Engineering a nanobody against Tritrichomonas foetus thioredoxin

The target was thioredoxin from Tritrichomonas foetus: MNLDNFIDFNENKEKITEKIKSTNGLVVVDFMSPTCSDCRRLAAGLPSVVKAHPDVLFLAVDVSKVETARDDWDIQHIPDVRFYKGSAEHIATIVEGLANQVEEKIRELK

The starting binder was a nanobody: QVQLQESGGGLVQAGGSLRLSCAASGSGVSSYALGWYRQAPGKEREFVAGITYRGYTKYADSVKGRFTISRDNDTVYLQMNSLKPEDTAVYYCAADLAIYTPRAEFVKYWGQGTQVTVSS

Backbone model:
């Protein structure tokens, strides 16, 4: 699906932070791995959430491709979904959540 | 709706220990992370610790190594050791989908709070 508000963004912390700070509105960052079963369960439900919230930017960051991510972001469990709004400081973290929980948090934070 | 009831606050001398408890009730509590925040007079309410139903934990840097959060189903505990006067605050139990929500305005459910006072 060609959705402009969803990006596979396998970049370092500096680039991810720059993208967050330059985005007007809510940014949802999913730190994940394709070999993680909880991550695949979240990913299966995310397309409908992305489509329903075109004003929210979704970034997917594969921690198996971004070798420094676990240390840079202090990630202990995946999927680790972080919510940002206009700042490098995240305003929420959901660990091992489902897509409906992510969507509920989006509604609370808008 | 989730309801939260704290207990275990009190007065303790510096270096002492105290254990807080919070009973969560209501529908869907197992979907929520439970945690503790604190608010000292004249300061903002700040994150202390959180725990998911699966047992994953997160701590504020200022309490790491001294405080231990634990969970038994819908009851969450905060064991506070090596207490310092700067730990003096009202401690609030919290429930939220997120294990970590540093801005208190985005936390979904709060308890009534329990006072912890650490004397020097």
């Amino acid at each position: 699906m060609n959705l402009d508000n969803f990006i596979d963004f396998n970049e370092n912390k500096e680039k991810i932070t720059e993208k967050i700070k330059s985005t007007n509105g809510l940014v949802v960052v999913d730190f994940m791995s394709p070999t993680c079963s909880d991550c695949r369960r979240l990913a299966a439900g995310l397309p409908s959430v992305v489509k329903a919230h075109p004003d929210v930017l979704f970034l997917a960051v594969d921690v198996s491709k971004v070798e420094t991510a676990r240390d840079d972001w202090d990630i202990q469990h995946i999927p680790d979904v972080r919510f940002y709004k206009g700042s490098a400081e995240h305003i929420a973290t959901i660990v091992e959540g489902l897509a409906n929980q992510v969507e509920e948090k989006i509604r609370e934070l808008k | 709706q989730v309801q939260l009831q704290e207990s275990g606050g009190g007065l303790v001398q510096a270096g002492g220990s105290l254990r807080l408890s919070c009973a969560a009730s209501g529908s869907g509590v197992s979907s929520y992370a439970l945690g503790w925040y604190r608010q000292a007079p004249g300061k903002e309410r700040e994150f202390v610790a959180g725990i998911t139903y699966r047992g994953y934990t997160k701590y504020a840097d200022s309490v790491k190594g001294r405080f231990t959060i634990s969970r038994d189903n819908d009851t969450v505990y905060l064991q506070m050791n090596s207490l310092k006067p700067e730990d003096t605050a009202v401690y609030y139990c919290a429930a939220d989908l997120a294990i970590y929500t540093p801005r208190a305005e985005f936390v979904k459910y709060w308890g009534q709070g329990t006072q912890v006072t650490v004397s020097s």

The site centred on a target strand, I91 to V95, flanked by the loop residues E89, H90 and E96. A helix contributed Q101, E104, K105, E108 and L109, and the site extended to D38, D74 and H77. The binder's CDR3 loop paired with the strand and lay against that helix, while its CDR2 loop reached target D38, H77 and E96. Residues are numbered sequentially along each chain, without an antibody numbering scheme. All structures and binding effects were computed, and none was measured.

The first trial was R103Y, at a CDR3 arginine that only grazed target I91. Set against the starting design, the variant showed superior predicted binding. The tyrosine packed against I91, and binder T101 gained a hydrogen bond to the I91 backbone and contact with target A92. An aromatic ring probably suited the nonpolar isoleucine better than a flexible, charged side chain. This design became the baseline, the best so far and the parent of the next variant.

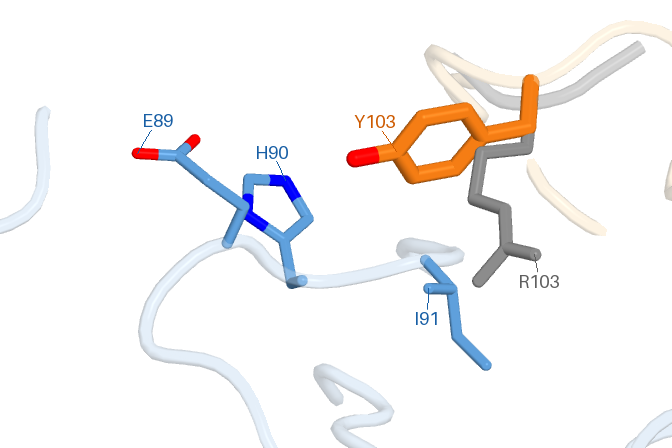
R103Y beside target E89, H90 and I91, with the old side chain gray, the new one orange and target residues blue. These views use one predicted model apiece and draw its polar contacts as dashes; the discussion ignores those that don't recur across predictions.

Trial 2, K108L, replaced a CDR3 lysine that formed salt bridges with target E104 and E108. According to the model, it likely diminished binding greatly, and it was dropped. The variant could not be placed reliably on the target, leaving its contacts unknown. Leucine carries no charge, so the lost pairing with the glutamates was the probable cause.

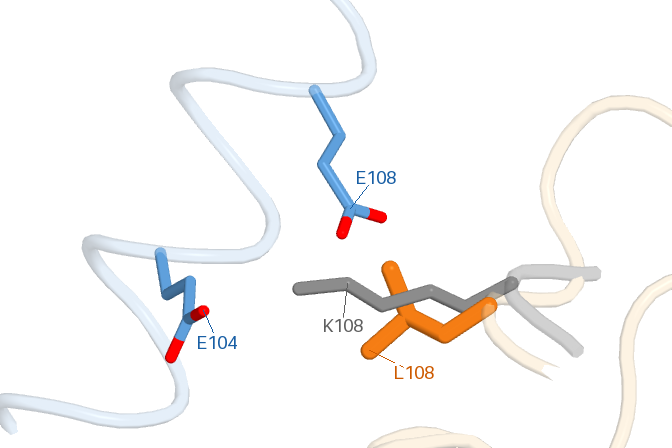
K108L with target E104 and E108.

Trial 3 was Y56F+F106W. In CDR2, Y56 rested on target H77; in CDR3, F106 lay against target I91 and L109, its backbone hydrogen-bonded to K105. The pair was a predicted setback and was discarded. F56 touched target Q76 and V95 as well as H77, and W106 kept the old contacts. Binder R54 came close to target R41, and that repulsion may have contributed, but neither edit could be singled out.

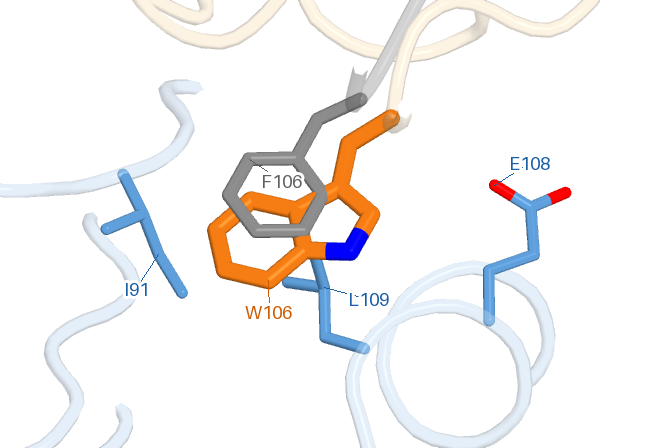
F106W with target I91, E108 and L109.

Trial 4, Y103S+F106Y, changed two binder rings that touched target I91. The change seemed to hurt modelled binding and was not kept. Y106 preserved the phenylalanine's contacts, but S103 made no lasting contact, binder T101 lost its hydrogen bond to I91, and binder R54 again approached target R41. Undoing the packing gained in the first trial was a plausible cause, although the new hydroxyl at 106 might also have mattered.

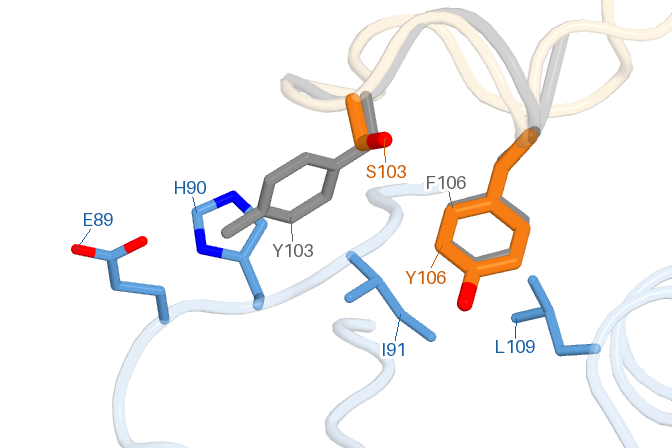
Y103S+F106Y with target E89, H90, I91 and L109.

Trial 5, I99H+F106W, combined the tryptophan at 106 with an edit to CDR3's I99, which packed against target T93 and shared a backbone hydrogen bond with it. As a result, predicted affinity fell sharply, and the baseline stood. No dependable complex emerged. Isoleucine favors an extended backbone, so histidine may have disturbed strand pairing, though its effect was not isolated.

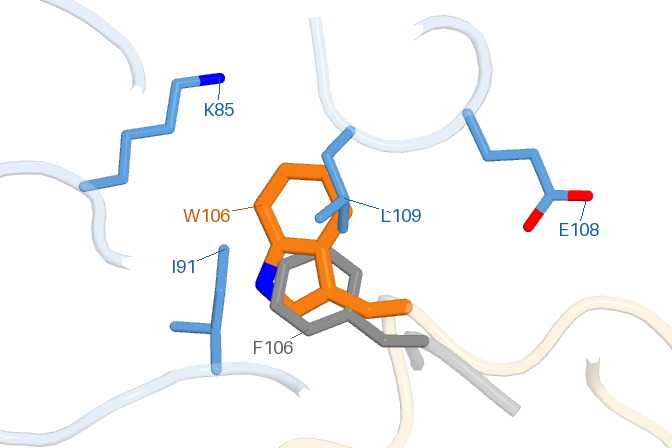
F106W with target K85, I91, E108 and L109.

Trial 6 was K58F+D96S. K58 in CDR2 brushed target D74, while D96 in CDR3 formed a salt bridge with target K105 and sat near the like-charged E108. Compared with the baseline, computed binding was far inferior, and both edits were dropped. The binding arrangement was uncertain. Removing the charge that paired with K105 could have been costly, as could placing a hydrophobic ring near D74.

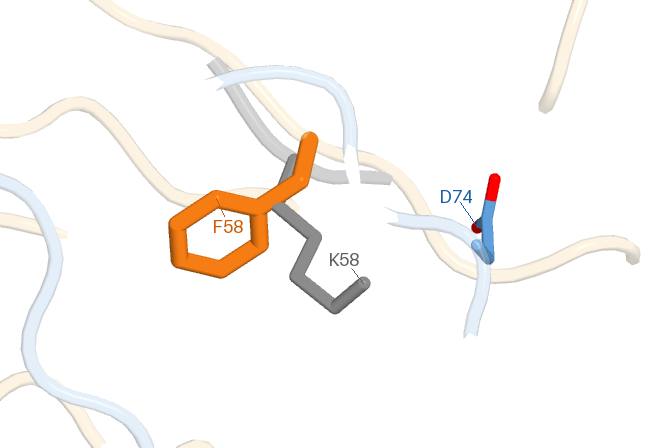
K58F near target D74, with the variant laid onto the earlier design's pose.

Trial 7 was R54Y+Y100I. R54 in CDR2 made salt bridges with target D38 and E96, and Y100 in CDR3 lay on target H90 while pairing its backbone with T93. The model indicated much weaker binding and offered no trustworthy structure, so the pair was rejected. Tyrosine could not supply arginine's charge, nor isoleucine a flat ring, and either loss might have been responsible.

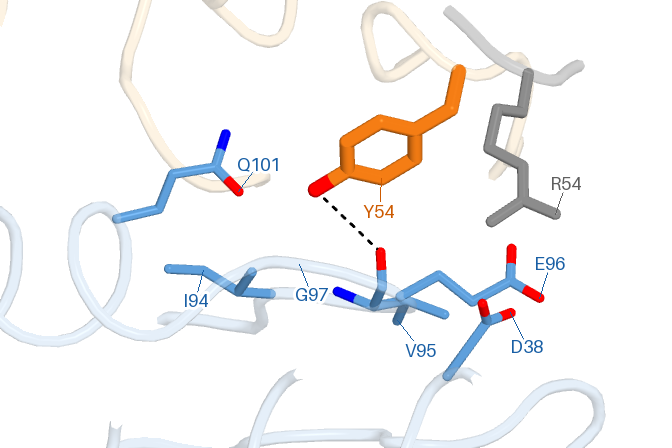
R54Y with target D38, V95, E96 and Q101.

Trial 8, Y56S+P102S, put serine in place of the CDR2 tyrosine on target H77 and the CDR3 proline on target I91. It was predicted to be a large improvement, and both edits entered the baseline. S56 kept contact with H77 and hydrogen-bonded to target E96. S102 still packed against I91 and now bonded to its backbone through both main chain and side chain. Proline lacks an amide hydrogen, so replacing it plausibly extended the strand pairing, although the credit could not be divided between the serines. Binder Y100 also gained contact with target A92. These gains apparently outweighed the loss of binder R54's salt bridge to target E96 and binder A98's packing against the strand.

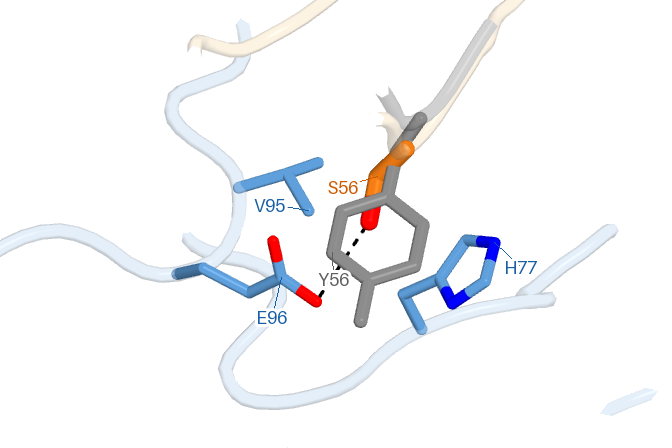
Y56S with target H77, V95 and E96.

Trial 9, K58G, removed a CDR2 lysine that now lay near the like charge of target R82. The change seemed to hurt predicted binding badly, and lysine was retained. G58 had no persistent contact with the target. The contacts did not explain this result, since relieving repulsion should have helped; glycine may have made the loop too flexible.

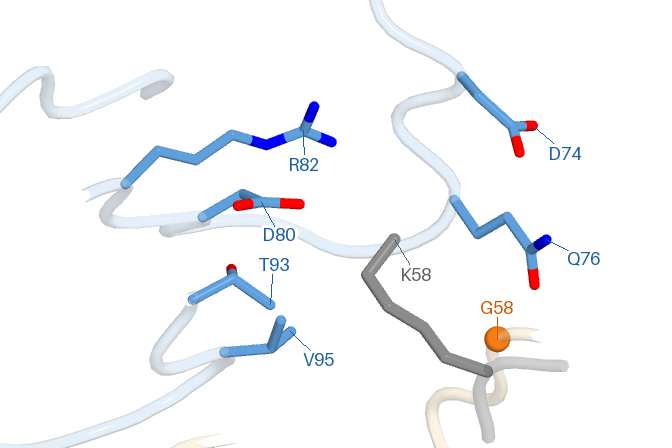
K58G with target D74, Q76, D80 and R82.

Trial 10, Y100F, removed only the hydroxyl from the CDR3 tyrosine lying against target H90 and A92. Expected affinity decreased steeply as a result, and tyrosine stayed. The model could not settle on a bound arrangement. This single edit suggested that a ring alone was insufficient, yet the reason was unclear, because the hydrogen bond from Y100 to target T93 used only backbone atoms.

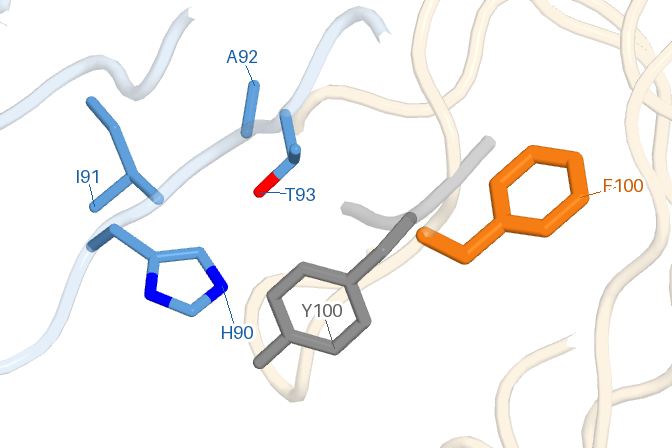
Y100F with target H90, I91, A92 and T93.

Trial 11 was L97S+S102R, both in CDR3. L97 touched target Q101 and E104, and S102 was hydrogen-bonded to target I91. Set against the baseline, the variant had superior predicted binding and took its place. R102 gave up the serine's side-chain bond but kept the backbone pairing and packing with I91, adding a salt bridge to target E89. S97 retained contact with Q101 only. In CDR2, T52 gained a hydrogen bond to target E96, R54 packed against that glutamate, and K58 bonded to the backbone of target D74. The new charge pair was a likely contributor, though neither edit was tested alone.

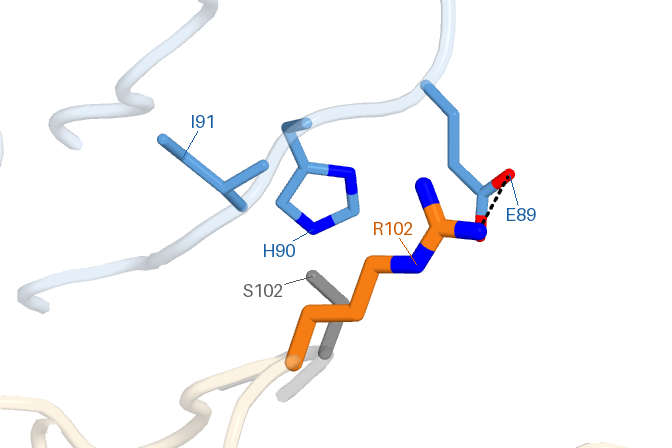
S102R with target E89, H90 and I91.

Trial 12, S97W+T101F, enlarged two CDR3 residues: S97, on target Q101, and T101, which skimmed target I91, A92 and K105. From what the model showed, binding was likely much diminished, and the pair was discarded. W97 added a hydrogen bond to target E104, and F101 packed along target H90 to T93, pairing its backbone with I91. However, binder S31 lost its hydrogen bond to target Q101, and binder I99 lost contact with target V95. The rings may have won local contacts at the expense of the wider fit.

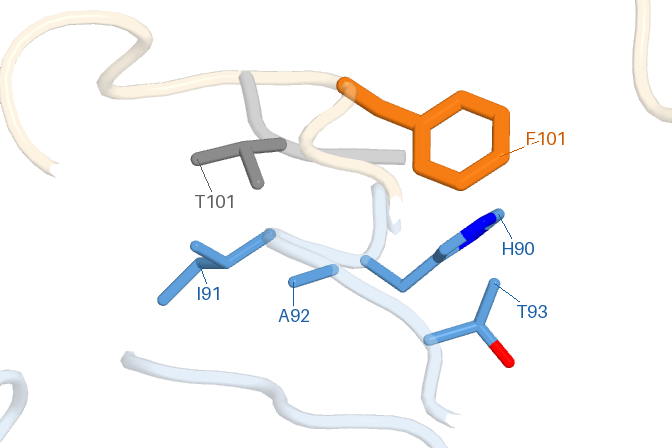
T101F with target H90 to T93, with the old binder laid onto the new pose.

Trial 13 was Y100G+R102K. Binder Y100 lay across target H90, A92 and T93, and binder R102 paired with target E89. This was likely a major setback for modelled binding and was not adopted. K102 preserved the salt bridge and backbone bond, whereas G100 hardly reached the strand and no longer bonded to T93. Binder T52 and I99 also lost contacts with target E96 and V95, respectively. The missing tyrosine was therefore the more probable cause.

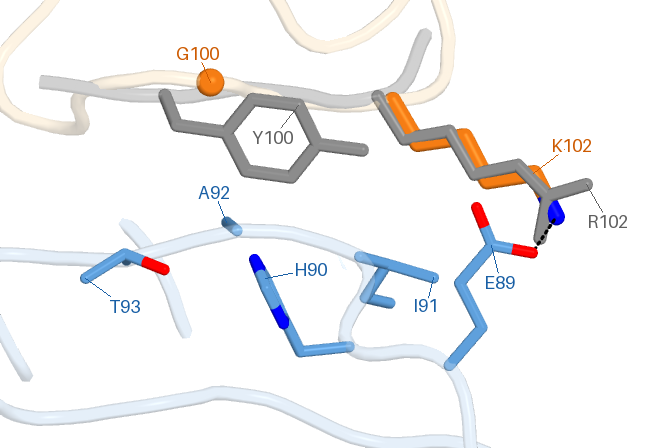
Y100G+R102K with target E89 to T93.

Trial 14, S97P, changed only the CDR3 serine touching target Q101. It seemed to do essentially nothing to predicted binding, so serine remained. P97 made the same contact, suggesting that this position needed neither a hydroxyl nor an amide hydrogen.

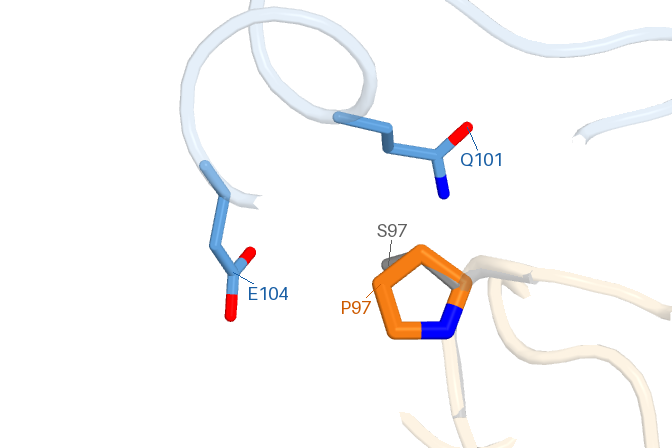
S97P with target Q101 and E104.

Trial 15 was A98T+Y100H. In CDR3, A98 lightly touched target A92, T93, I94 and K105, while Y100 packed against target H90, A92 and T93. With these edits, computed affinity dropped greatly, and the baseline was unchanged. No reliable structure showed why. Threonine may have crowded the space between strand and helix, or histidine may have been a poor substitute for the larger tyrosine.

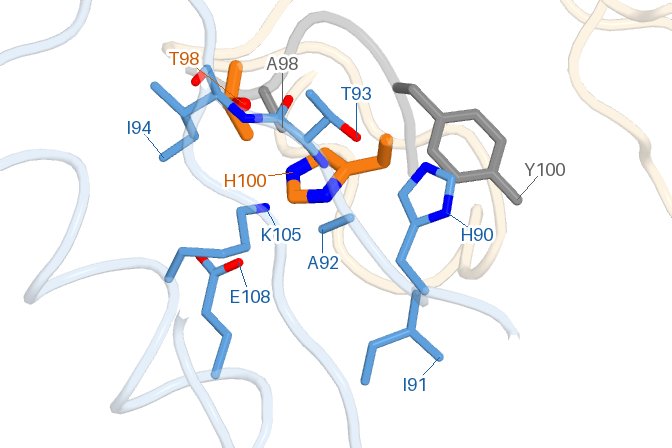
A98T+Y100H with target H90 to I94 and K105, with the variant laid onto the earlier design's pose.

Trial 16, T101F+R102M, replaced the binder threonine that skimmed the strand and the arginine that paired with target E89. Against the baseline, predicted binding was far inferior, and both edits were rejected. The binder's placement was unresolved. Methionine could not form the salt bridge, and phenylalanine at 101 had also been present in trial 12, so both lost charge and added bulk were suspects.

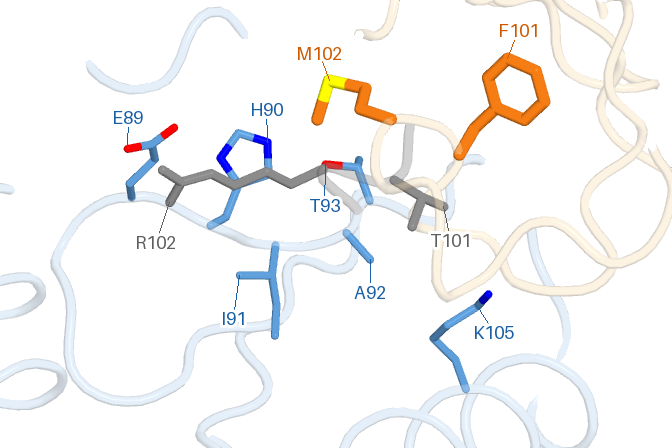
T101F+R102M with target E89 to T93 and K105, with the variant laid onto the earlier design's pose.

Trial 17, T101Y+F106W, enlarged the same threonine along with binder F106, which now rested on target E108 and L109 and bonded through its backbone to K105. The model pointed to greatly diminished binding, and the pair was dropped. Y101 packed against target A92 and K105 and hydrogen-bonded to the latter, while W106 kept its packing but lost the backbone bond. The extra bulk may have shifted CDR3 against the helix.

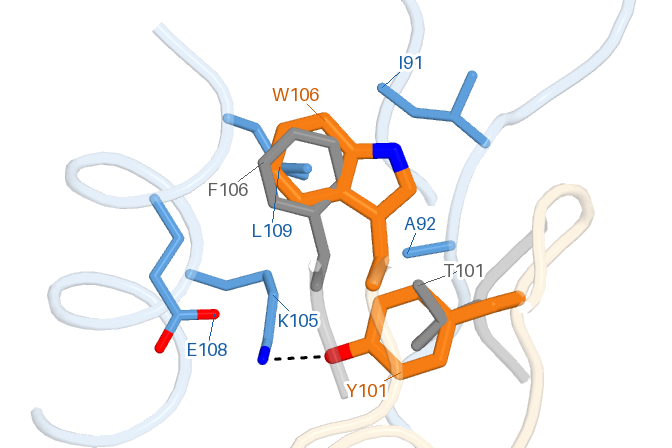
T101Y+F106W with target A92, K105, E108 and L109.

Trial 18, R54H+T101M, again changed that threonine, together with binder R54, which formed a salt bridge to target D38, touched E96 and lay near R41. It was a predicted setback and was not carried forward. H54 kept only the contact with E96, and M101 packed against target A92 and K105. The lost salt bridge may have outweighed relief from R41, or methionine may have been too large.

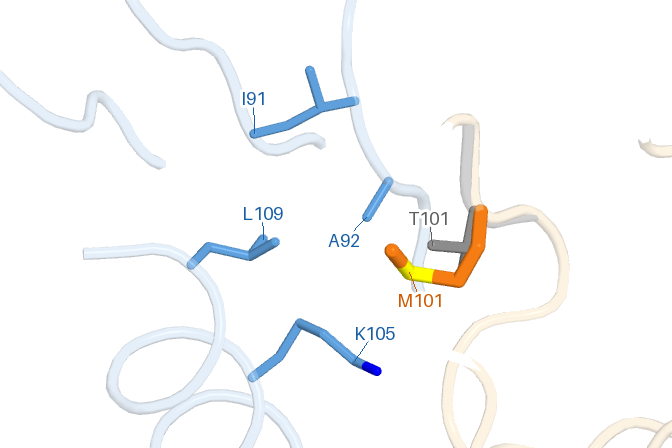
T101M with target I91, A92, K105 and L109.

Trial 19, S97T+R102P, altered the binder serine on target Q101 and restored proline where arginine engaged target E89 and I91. As a result, predicted affinity decreased sharply, and the baseline held. T97 still touched Q101, but P102 kept only its packing against I91, losing both salt bridge and backbone bond. Binder K58 lost its bond to target D74, although binder T101 regained contacts with target I91 and A92. Proline was the likelier cause, consistent with trials 8 and 11.

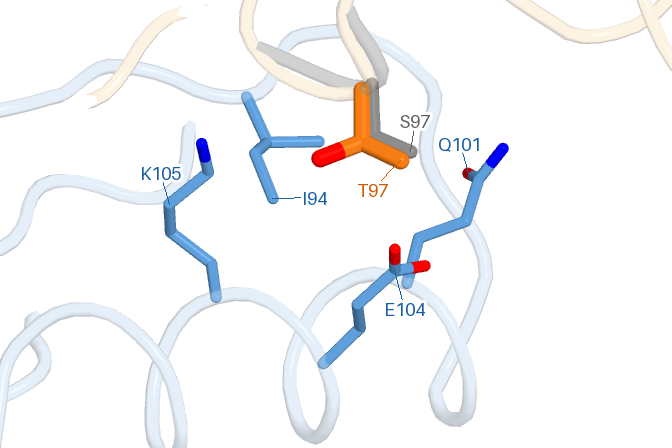
S97T with target I94, Q101, E104 and K105.

The best design came from trial 11. It carried Y56S+L97S+P102R+R103Y and was predicted to bind far better than the start, with a confidently modelled interface: QVQLQESGGGLVQAGGSLRLSCAASGSGVSSYALGWYRQAPGKEREFVAGITYRGSTKYADSVKGRFTISRDNDTVYLQMNSLKPEDTAVYYCAADSAIYTRYAEFVKYWGQGTQVTVSS

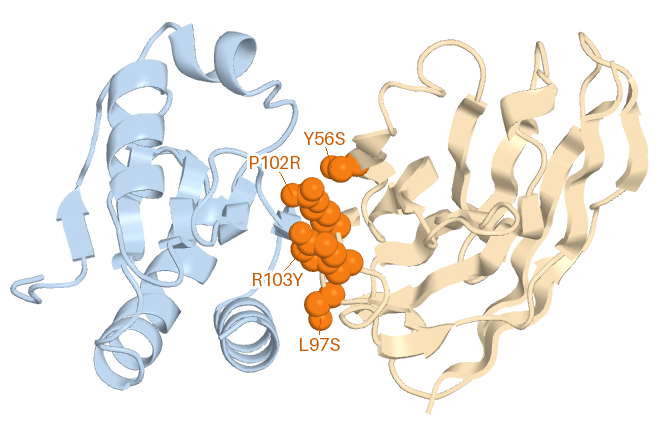
The final complex, with the target pale blue, the binder pale orange and side chains that differ from the start as orange spheres.

The predictions favored a binder whose CDR3 paired with the target strand, through the backbones of I99 and Y100 at target T93 and of residue 102 at target I91. Tyrosine was preferred at binder position 100, where even phenylalanine fell far short. Position 102 did best with arginine, which offered an amide hydrogen and a positive charge for target E89. Binder Y103 supplied a ring for target I91, and binder F106 one for target E108 and L109.

Around this core, the favored design matched charges: binder R54 with target D38, binder K58 with target D80, framework K64 with target D74, binder D96 with target K105, and binder K108 with target E104. The small hydroxyl-bearing T52 and S56 of the binder served target E96, while binder position 97 accepted serine or proline. The predictions argued against removing the binder's K58, Y100 or K108. On the weaker evidence of paired edits, they also disfavored proline at 102, bulky residues at 101 and larger rings at 106, even where added bulk brought added contacts.